Designing a nanobody against a Bacillaceae sigma factor

The surface this nanobody covers is a stretch of helix and a neighboring helix end and loop on a Sigma-70 family RNA polymerase sigma factor from Bacillaceae. None of these binders has been made or tested, so all structures and outcomes are computed predictions.

Target sequence: MEDGKREVYMEEELQWINKVLSGNKQVYAQIINKYKDPLYATILRMTRNQQDAADLVQEAFIKVYHQLGKFDGKGSFSSWIYRVAINHCMDEFRKKRHKTIENEMR

Starting nanobody: QVQLVESGGGLVQAGGSLRLSCAASGITFSSYAMAWYRQDPGKQRALVARIVPAGTTFYDDSVKGRFTISRDNAKNTVHLQMNSLKPEDTAVYYCNAYNYARGVSYWGQGTQVTVSS

The two are predicted to dock like this:
């Protein structure tokens, strides 16, 4: 009984991904709605700033949209979307650190 | 019953071009995202390019502007046009078919691409 069951949200996510990639771009809102609050909470802990976190979440979903077809079903979509989002945040933090260091060395 | 058969690999000089082809049978081709992956010795297969049923394409950053993926739904084929080839492009290239709605993936046997300097 348990062996024949797939996780409902994973199958639902595959249908959302399929529809977005097949041209129904409005379905992307379902992915945003599912992941926006947990991603915001994670990113807020990293930034300690509500506006920065909100901006980064918005930017992350733009990246996820443009990379969506790179998800190939290996591992969970949850792991994949978090990786894309966190990598974006780390890249932006590195950019800010480099600018701060350059300004202080002047 | 599902078969993906790659062709078009071979040896080419740096700066040259190759066109890889993959003929698919046993699937409803128009419903599958088609892709090319590469495998370097000792590494996992890495996505090179994908074309989804709606025609949108996705590329690894290292090949953007040099490689073009395309599909012909009437012939059940996917192609990878590889221009401005570099020795770093040397790998076994695999055709992949993935159905996002079903979560099902199929692989070809691979074709060797070798780029000499």
């Amino acid at each position: 009984m348990e062996d024949g069951k797939r996780e409902v949200y994973m199958e639902e996510e595959l249908q959302w991904i399929n529809k977005v990639l097949s041209g129904n771009k409005q379905v992307y809102a379902q992915i945003i709605n599912k992941y926006k609050d947990p991603l915001y909470a994670t990113i807020l802990r990293m930034t300690r700033n509500q506006q920065d976190a909100a901006d980064l979440v918005q930017e992350a979903f733009i990246k996820v949209y443009h990379q969506l077809g790179k998800f190939d079903g290996k591992g969970s979509f949850s792991s994949w979307i978090y990786r894309v989002a966190i990598n974006h945040c780390m890249d932006e933090f590195r950019k800010k650190r480099h600018k701060t260091i350059e300004n202080e060395m002047r | 019953q599902v078969q993906l058969v790659e062709s078009g690999g071979g040896l080419v000089q740096a700066g040259g071009s190759l066109r890889l082809s993959c003929a698919a049978s046993g699937i409803t081709f128009s419903s599958y995202a088609m892709a090319w992956y590469r495998q370097d010795p000792g590494k996992q297969r890495a996505l090179v390019a994908r074309i989804v049923p709606a025609g949108t394409t996705f590329y690894d950053d290292s090949v953007k502007g040099r490689f073009t993926i395309s599909r012909d739904n009437a012939k059940n084929t996917v192609h990878l046009q590889m221009n401005s080839l570099k020795p770093e492009d040397t790998a076994v290239y695999y055709c992949n078919a993935y159905n996002y709605a079903r979560g099902v993936s199929y692989w070809g046997q691979g074709t060797q691409v070798t780029v000499s300097s």

Numbering is sequential along each chain, with no antibody scheme. The binder's CDR2 and CDR3 loops, with some framework residues, meet the target around Q15 to S22 and H66 to D72. Each variant is built on, and compared with, the best design so far, called the incumbent.

Would R50T together with Y100F make the binder better? Probably not; predicted binding is far worse. In the incumbent, R50 of CDR2 hydrogen-bonds to the backbone of target G69. Y100 of CDR3 lies against target I17, N18, L21 and F71 and hydrogen-bonds to the G69 and F71 backbone. The variant has no reliable docked position, and either mutation could be responsible.

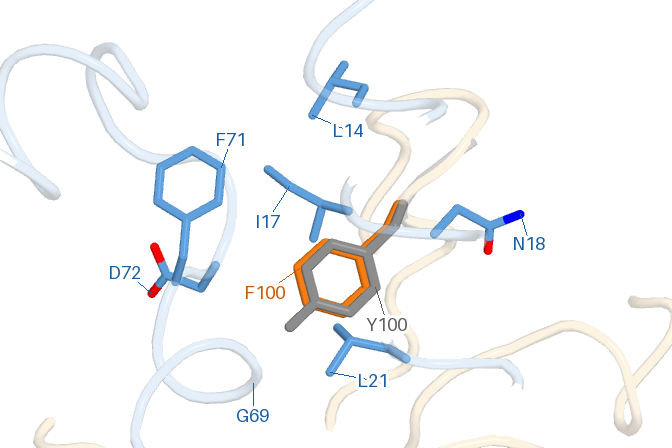
Y100F overlaid on the incumbent's pose near target L21, G69 and F71, with the old side chain gray, the new one orange and target residues blue. Throughout, dashed lines are the polar contacts of just the one model drawn; only those that persist from model to model count as bonds in the text.

After R50Q alone, does binding go down? Yes, the predicted drop is large, and no convincing complex forms. Glutamine can donate hydrogen bonds, but it is shorter than arginine and uncharged, so it may fail to hold the target's G69 backbone.

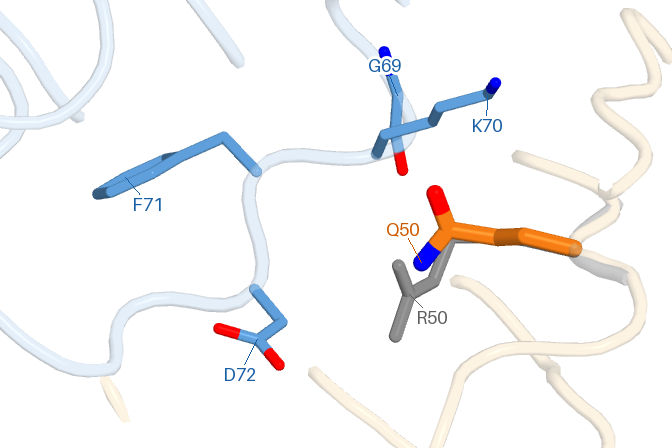
R50Q overlaid on the incumbent's pose beside target G69 and K70.

Could R50E boost affinity for the target? No, it is expected to reduce binding sharply, leaving the binder's placement uncertain. Glutamate cannot donate the hydrogen bond to target G69, and its negative charge may be unwelcome near target D72.

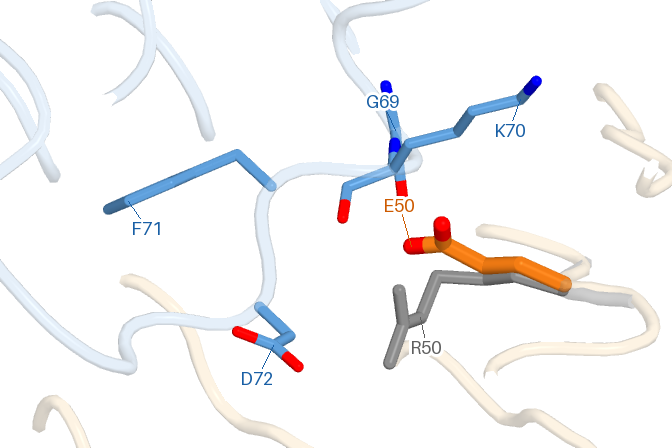
R50E overlaid on the incumbent's pose near target G69 and D72.

How would you describe the impact of F58K? Strongly negative, by prediction. F58 in CDR2 rests on target L21, H66, Q67 and G69, and with lysine the binder finds no dependable fit. A flexible, charged chain is probably a poor substitute for a flat ring here.

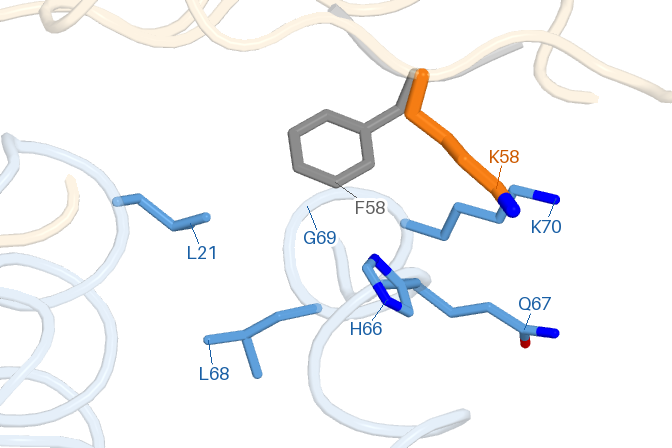
F58K overlaid on the incumbent's pose near target L21, H66, Q67 and G69.

Would Y98R improve the binder? Probably not; predicted binding looks about unchanged. Y98 in CDR3 sits against target D72, so arginine might seem a natural partner, yet it only grazes D72 and G73 and forms no salt bridge. The binder shifts, and its framework Y37 loses a hydrogen bond to D72. The starting design remains the incumbent.

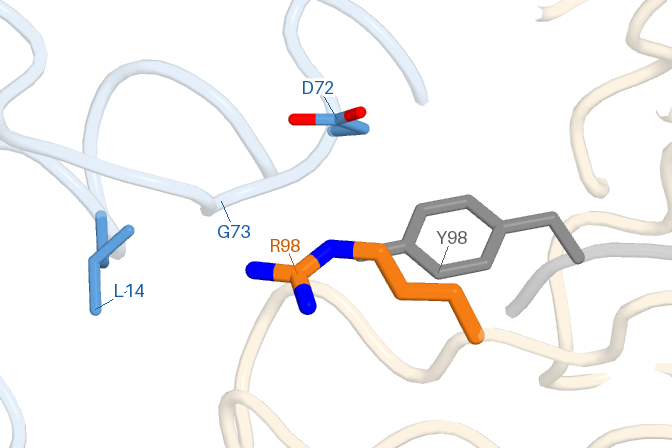
Y98R beside target D72 and G73.

With Y98F and Y106F together, does binding fall? No, it is predicted to rise, and this variant becomes the incumbent. Both CDR3 mutations remove a hydroxyl. F98 still leans on target D72, position 106 has no lasting target contact before or after, and binder A101 loses its packing against target N18. These contacts do not explain the gain, and neither mutation can be credited alone.

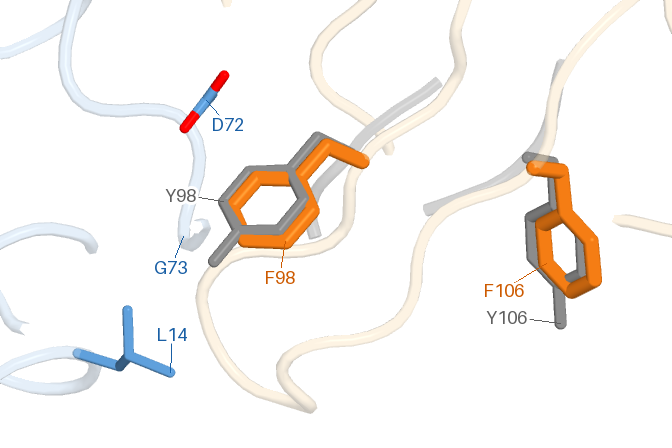
Y98F and Y106F, with target L14, D72 and G73.

Could R50S with A54T strengthen binding? No, the pair is expected to weaken it greatly, and no clear binding mode emerges. Serine is probably too short to replace arginine's bond to target G69, while threonine adds bulk where A54 of CDR2 touches target S22. The other failures at 50 make R50S the suspect, but A54T is not tested separately.

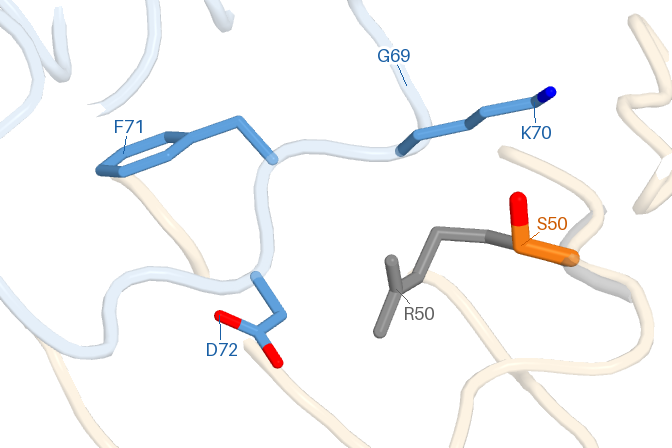
R50S overlaid on the incumbent's pose near target G69 and K70.

What is the impact of F58Y? Negligible, in the prediction. Tyrosine keeps the ring's contacts with target L21, Q67 and G69 and also touches H66 and K70. Elsewhere, binder A54 gains a backbone hydrogen bond with target L21, and Y100 and A101 pack against target F71 and N18, respectively. The added contacts bring no clear benefit, so F58 stays.

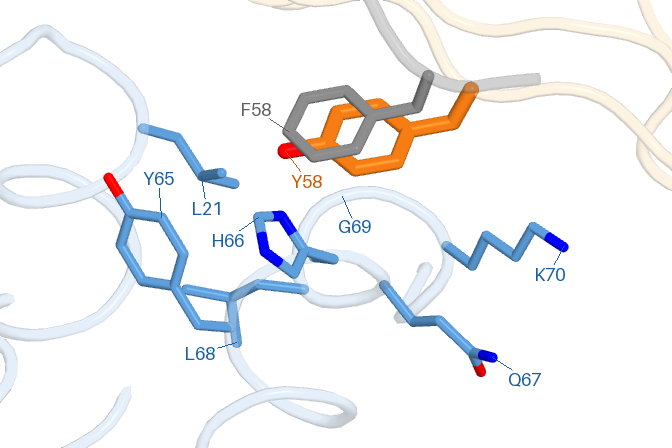
F58Y among target L21, H66, Q67, G69 and K70.

Would F58Q make a better binder? Probably not; modelled binding is much worse, with no trustworthy arrangement of the two proteins. Glutamine is neutral, so lysine's charge is unlikely to be the whole problem at 58. The loss of the ring over target L21, Q67 and G69 would explain both results.

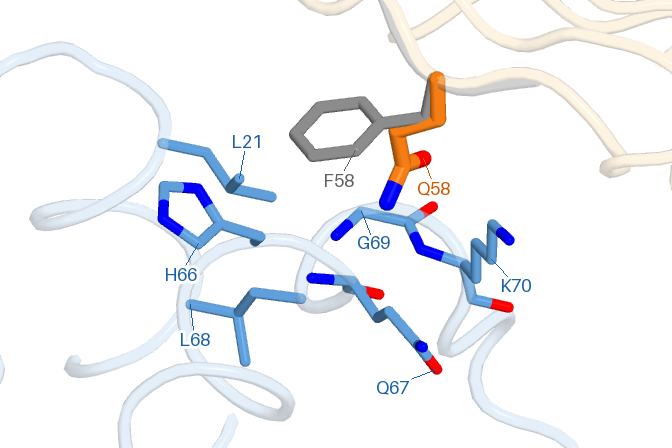
F58Q overlaid on the incumbent's pose near target L21, Q67 and G69.

Does binding go down after Y100N? Yes, steeply, according to a prediction that cannot place the binder securely. Asparagine can form hydrogen bonds, but it is probably too small to cover target I17, N18 and L21 while reaching the G69 and F71 backbone.

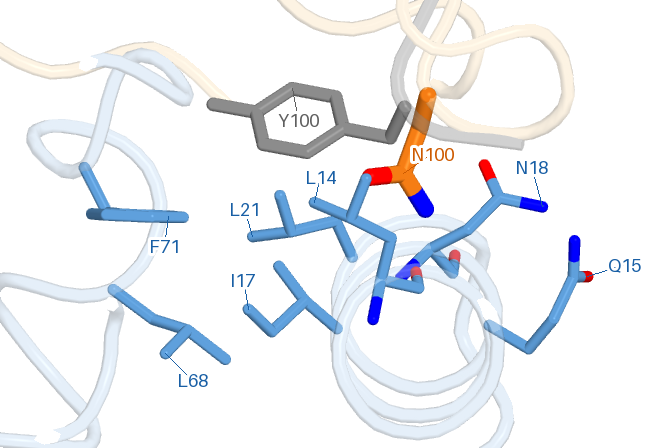
Y100N overlaid on the incumbent's pose near target I17, N18, L21 and F71.

Could F58R with G103M raise affinity? No, computed binding falls heavily and the docking becomes unreliable. Arginine removes the ring over target L21, Q67 and G69, and methionine enlarges a CDR3 glycine that only brushes target L14. The result fits the need for a ring at 58, although G103M may contribute.

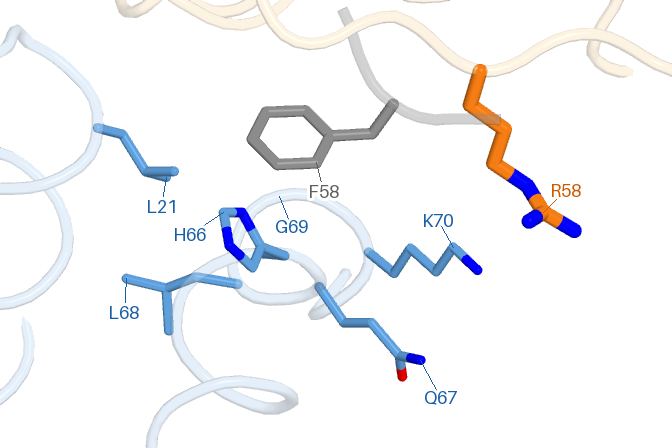
F58R near target L21, H66, Q67 and G69.

How does F98L affect binding? Positively, by prediction, and this variant becomes the incumbent, keeping F106. Leucine still sits against target D72. Binder Y100 gains packing against target F71 and A101 regains it against N18, although Y37 loses its hydrogen bond to D72. A smaller nonpolar side chain may let CDR3 settle more closely onto the target.

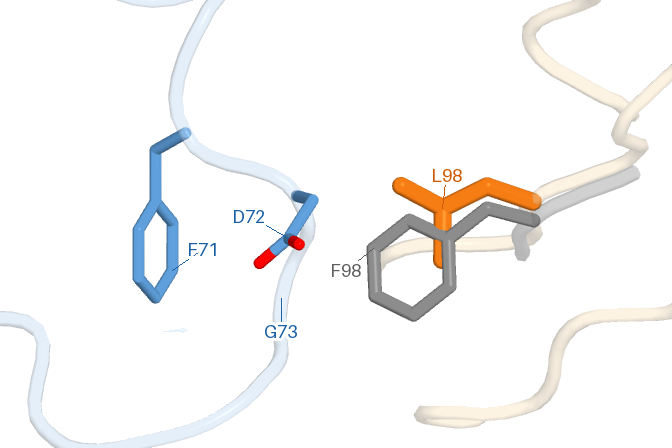
F98L beside target F71, D72 and G73.

Would F58T help the binder? Probably not; predicted binding looks far worse, and no well-defined complex results. Short, branched threonine presumably cannot span target L21, H66, Q67 and G69 as phenylalanine does.

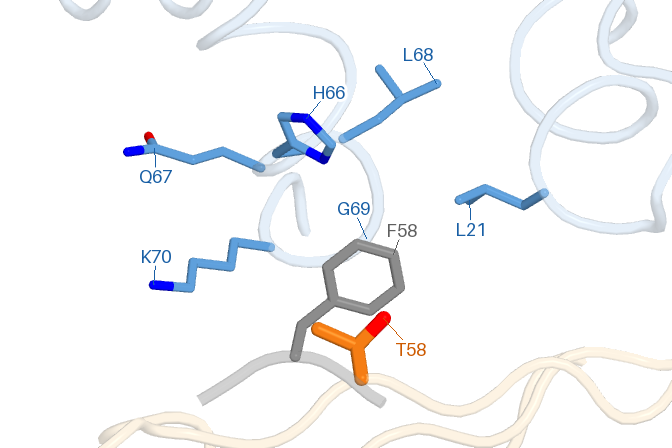
F58T near target L21, H66, Q67 and G69.

After Y100R and A101T, does binding decline? Yes, the expected decline is large, with no credible fit. Arginine puts a charge where tyrosine lies on the nonpolar target residues I17, L21 and F71. Threonine enlarges A101, which touches target N18 and bonds to Q15 through its own backbone. Losing tyrosine may be enough, but the effects cannot be separated.

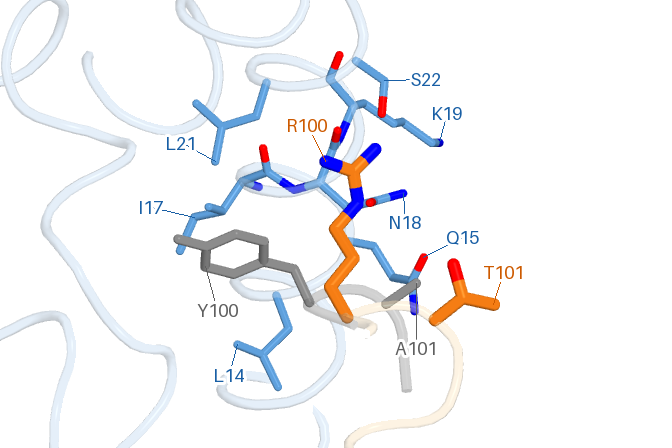
Y100R and A101T overlaid on the incumbent's pose near target Q15, I17, N18 and L21.

Could G103P boost binding? No, it is predicted to reduce it. Proline packs against target L14, which glycine hardly reaches, so the contacts alone do not account for the loss. Proline also restricts the backbone and may strain CDR3.

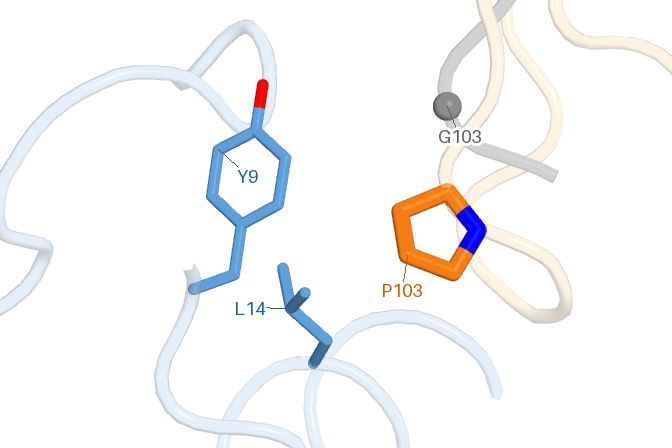
G103P with target Y9 and L14.

What effect does V52T have? A negative one, in the model. V52 in CDR2 rests on target L21, and threonine keeps that contact while adding a hydrogen bond to the L21 backbone. Partly burying a hydroxyl beside leucine may cost more than the new bond returns.

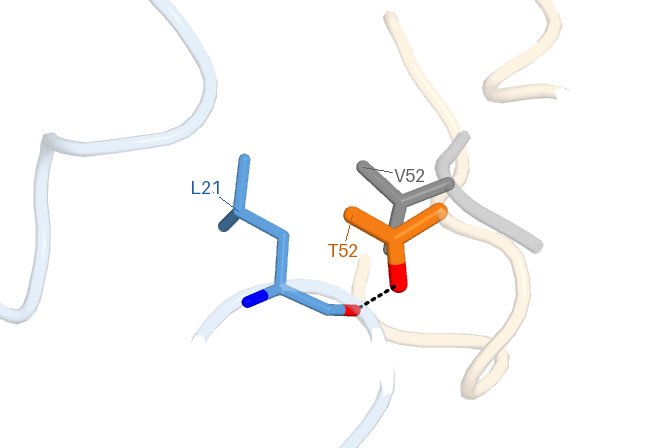
V52T beside target L21.

Would Y100F on its own make the binder better? Probably not; predicted binding is far worse, and the binder has no settled position. Phenylalanine keeps the ring but lacks the hydroxyl that bonds to the backbone of target G69 and F71. Together with Y100N, this suggests that the site needs a polar group held at tyrosine's full reach.

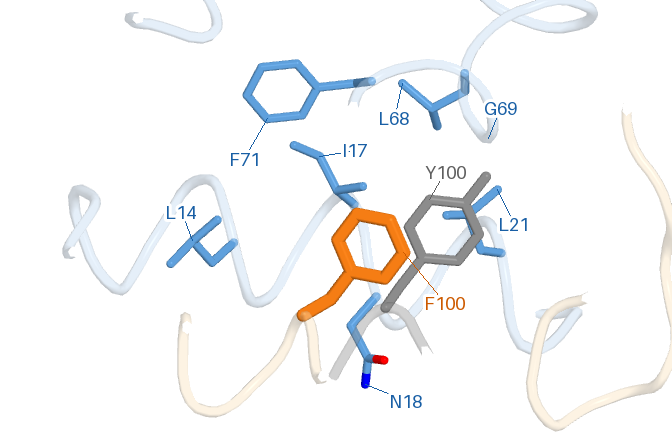
Y100F near target I17, N18, L21, G69 and F71.

Does A54D lower binding? No, predicted binding goes up, and the mutation is kept. Alanine touches only target S22. Aspartate packs against L21, S22 and G23, hydrogen-bonds to the G23 backbone and forms a salt bridge with K25, while its own backbone bonds to that of L21. Binder P53 also comes to rest on S22. A short acidic side chain seems well matched to this helix end and its nearby lysine.

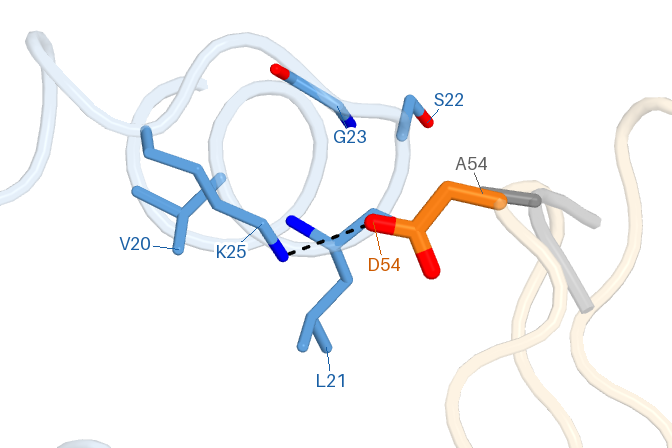
A54D with target L21, S22, G23 and K25.

The best design overall carries A54D, Y98L and Y106F. It is predicted to bind far better than the start, with moderate confidence in the modelled interface.

Final nanobody: QVQLVESGGGLVQAGGSLRLSCAASGITFSSYAMAWYRQDPGKQRALVARIVPDGTTFYDDSVKGRFTISRDNAKNTVHLQMNSLKPEDTAVYYCNALNYARGVSFWGQGTQVTVSS

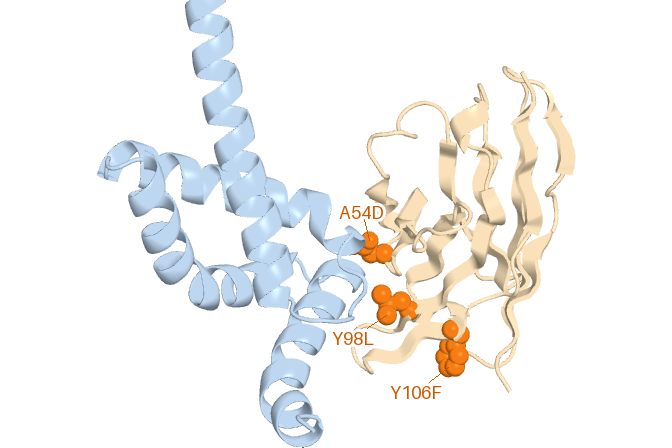
The final complex, with the target pale blue, the binder pale orange and side chains that differ from the start as orange spheres.

The predictions favor a binder that covers target L21 and hydrogen-bonds to the backbone at G69 and F71. Binder positions 50, 58 and 100 appear to carry the interface: arginine at 50 for its bond to G69, an aromatic ring at 58, either phenylalanine or tyrosine, and tyrosine at 100 for both ring and hydroxyl. Around them, the models prefer nonpolar valine at 52, aspartate at 54 facing target K25, and leucine at 98 against target D72. Target K70 is met by binder L47, the Y59 backbone and a salt bridge from D61, with the like charge of K64 close by, though these positions are not varied.

The predictions argue against replacing R50 or Y100, putting a nonaromatic polar or charged residue at 58, adding a hydroxyl at 52, or placing proline at 103, even when the change adds a contact.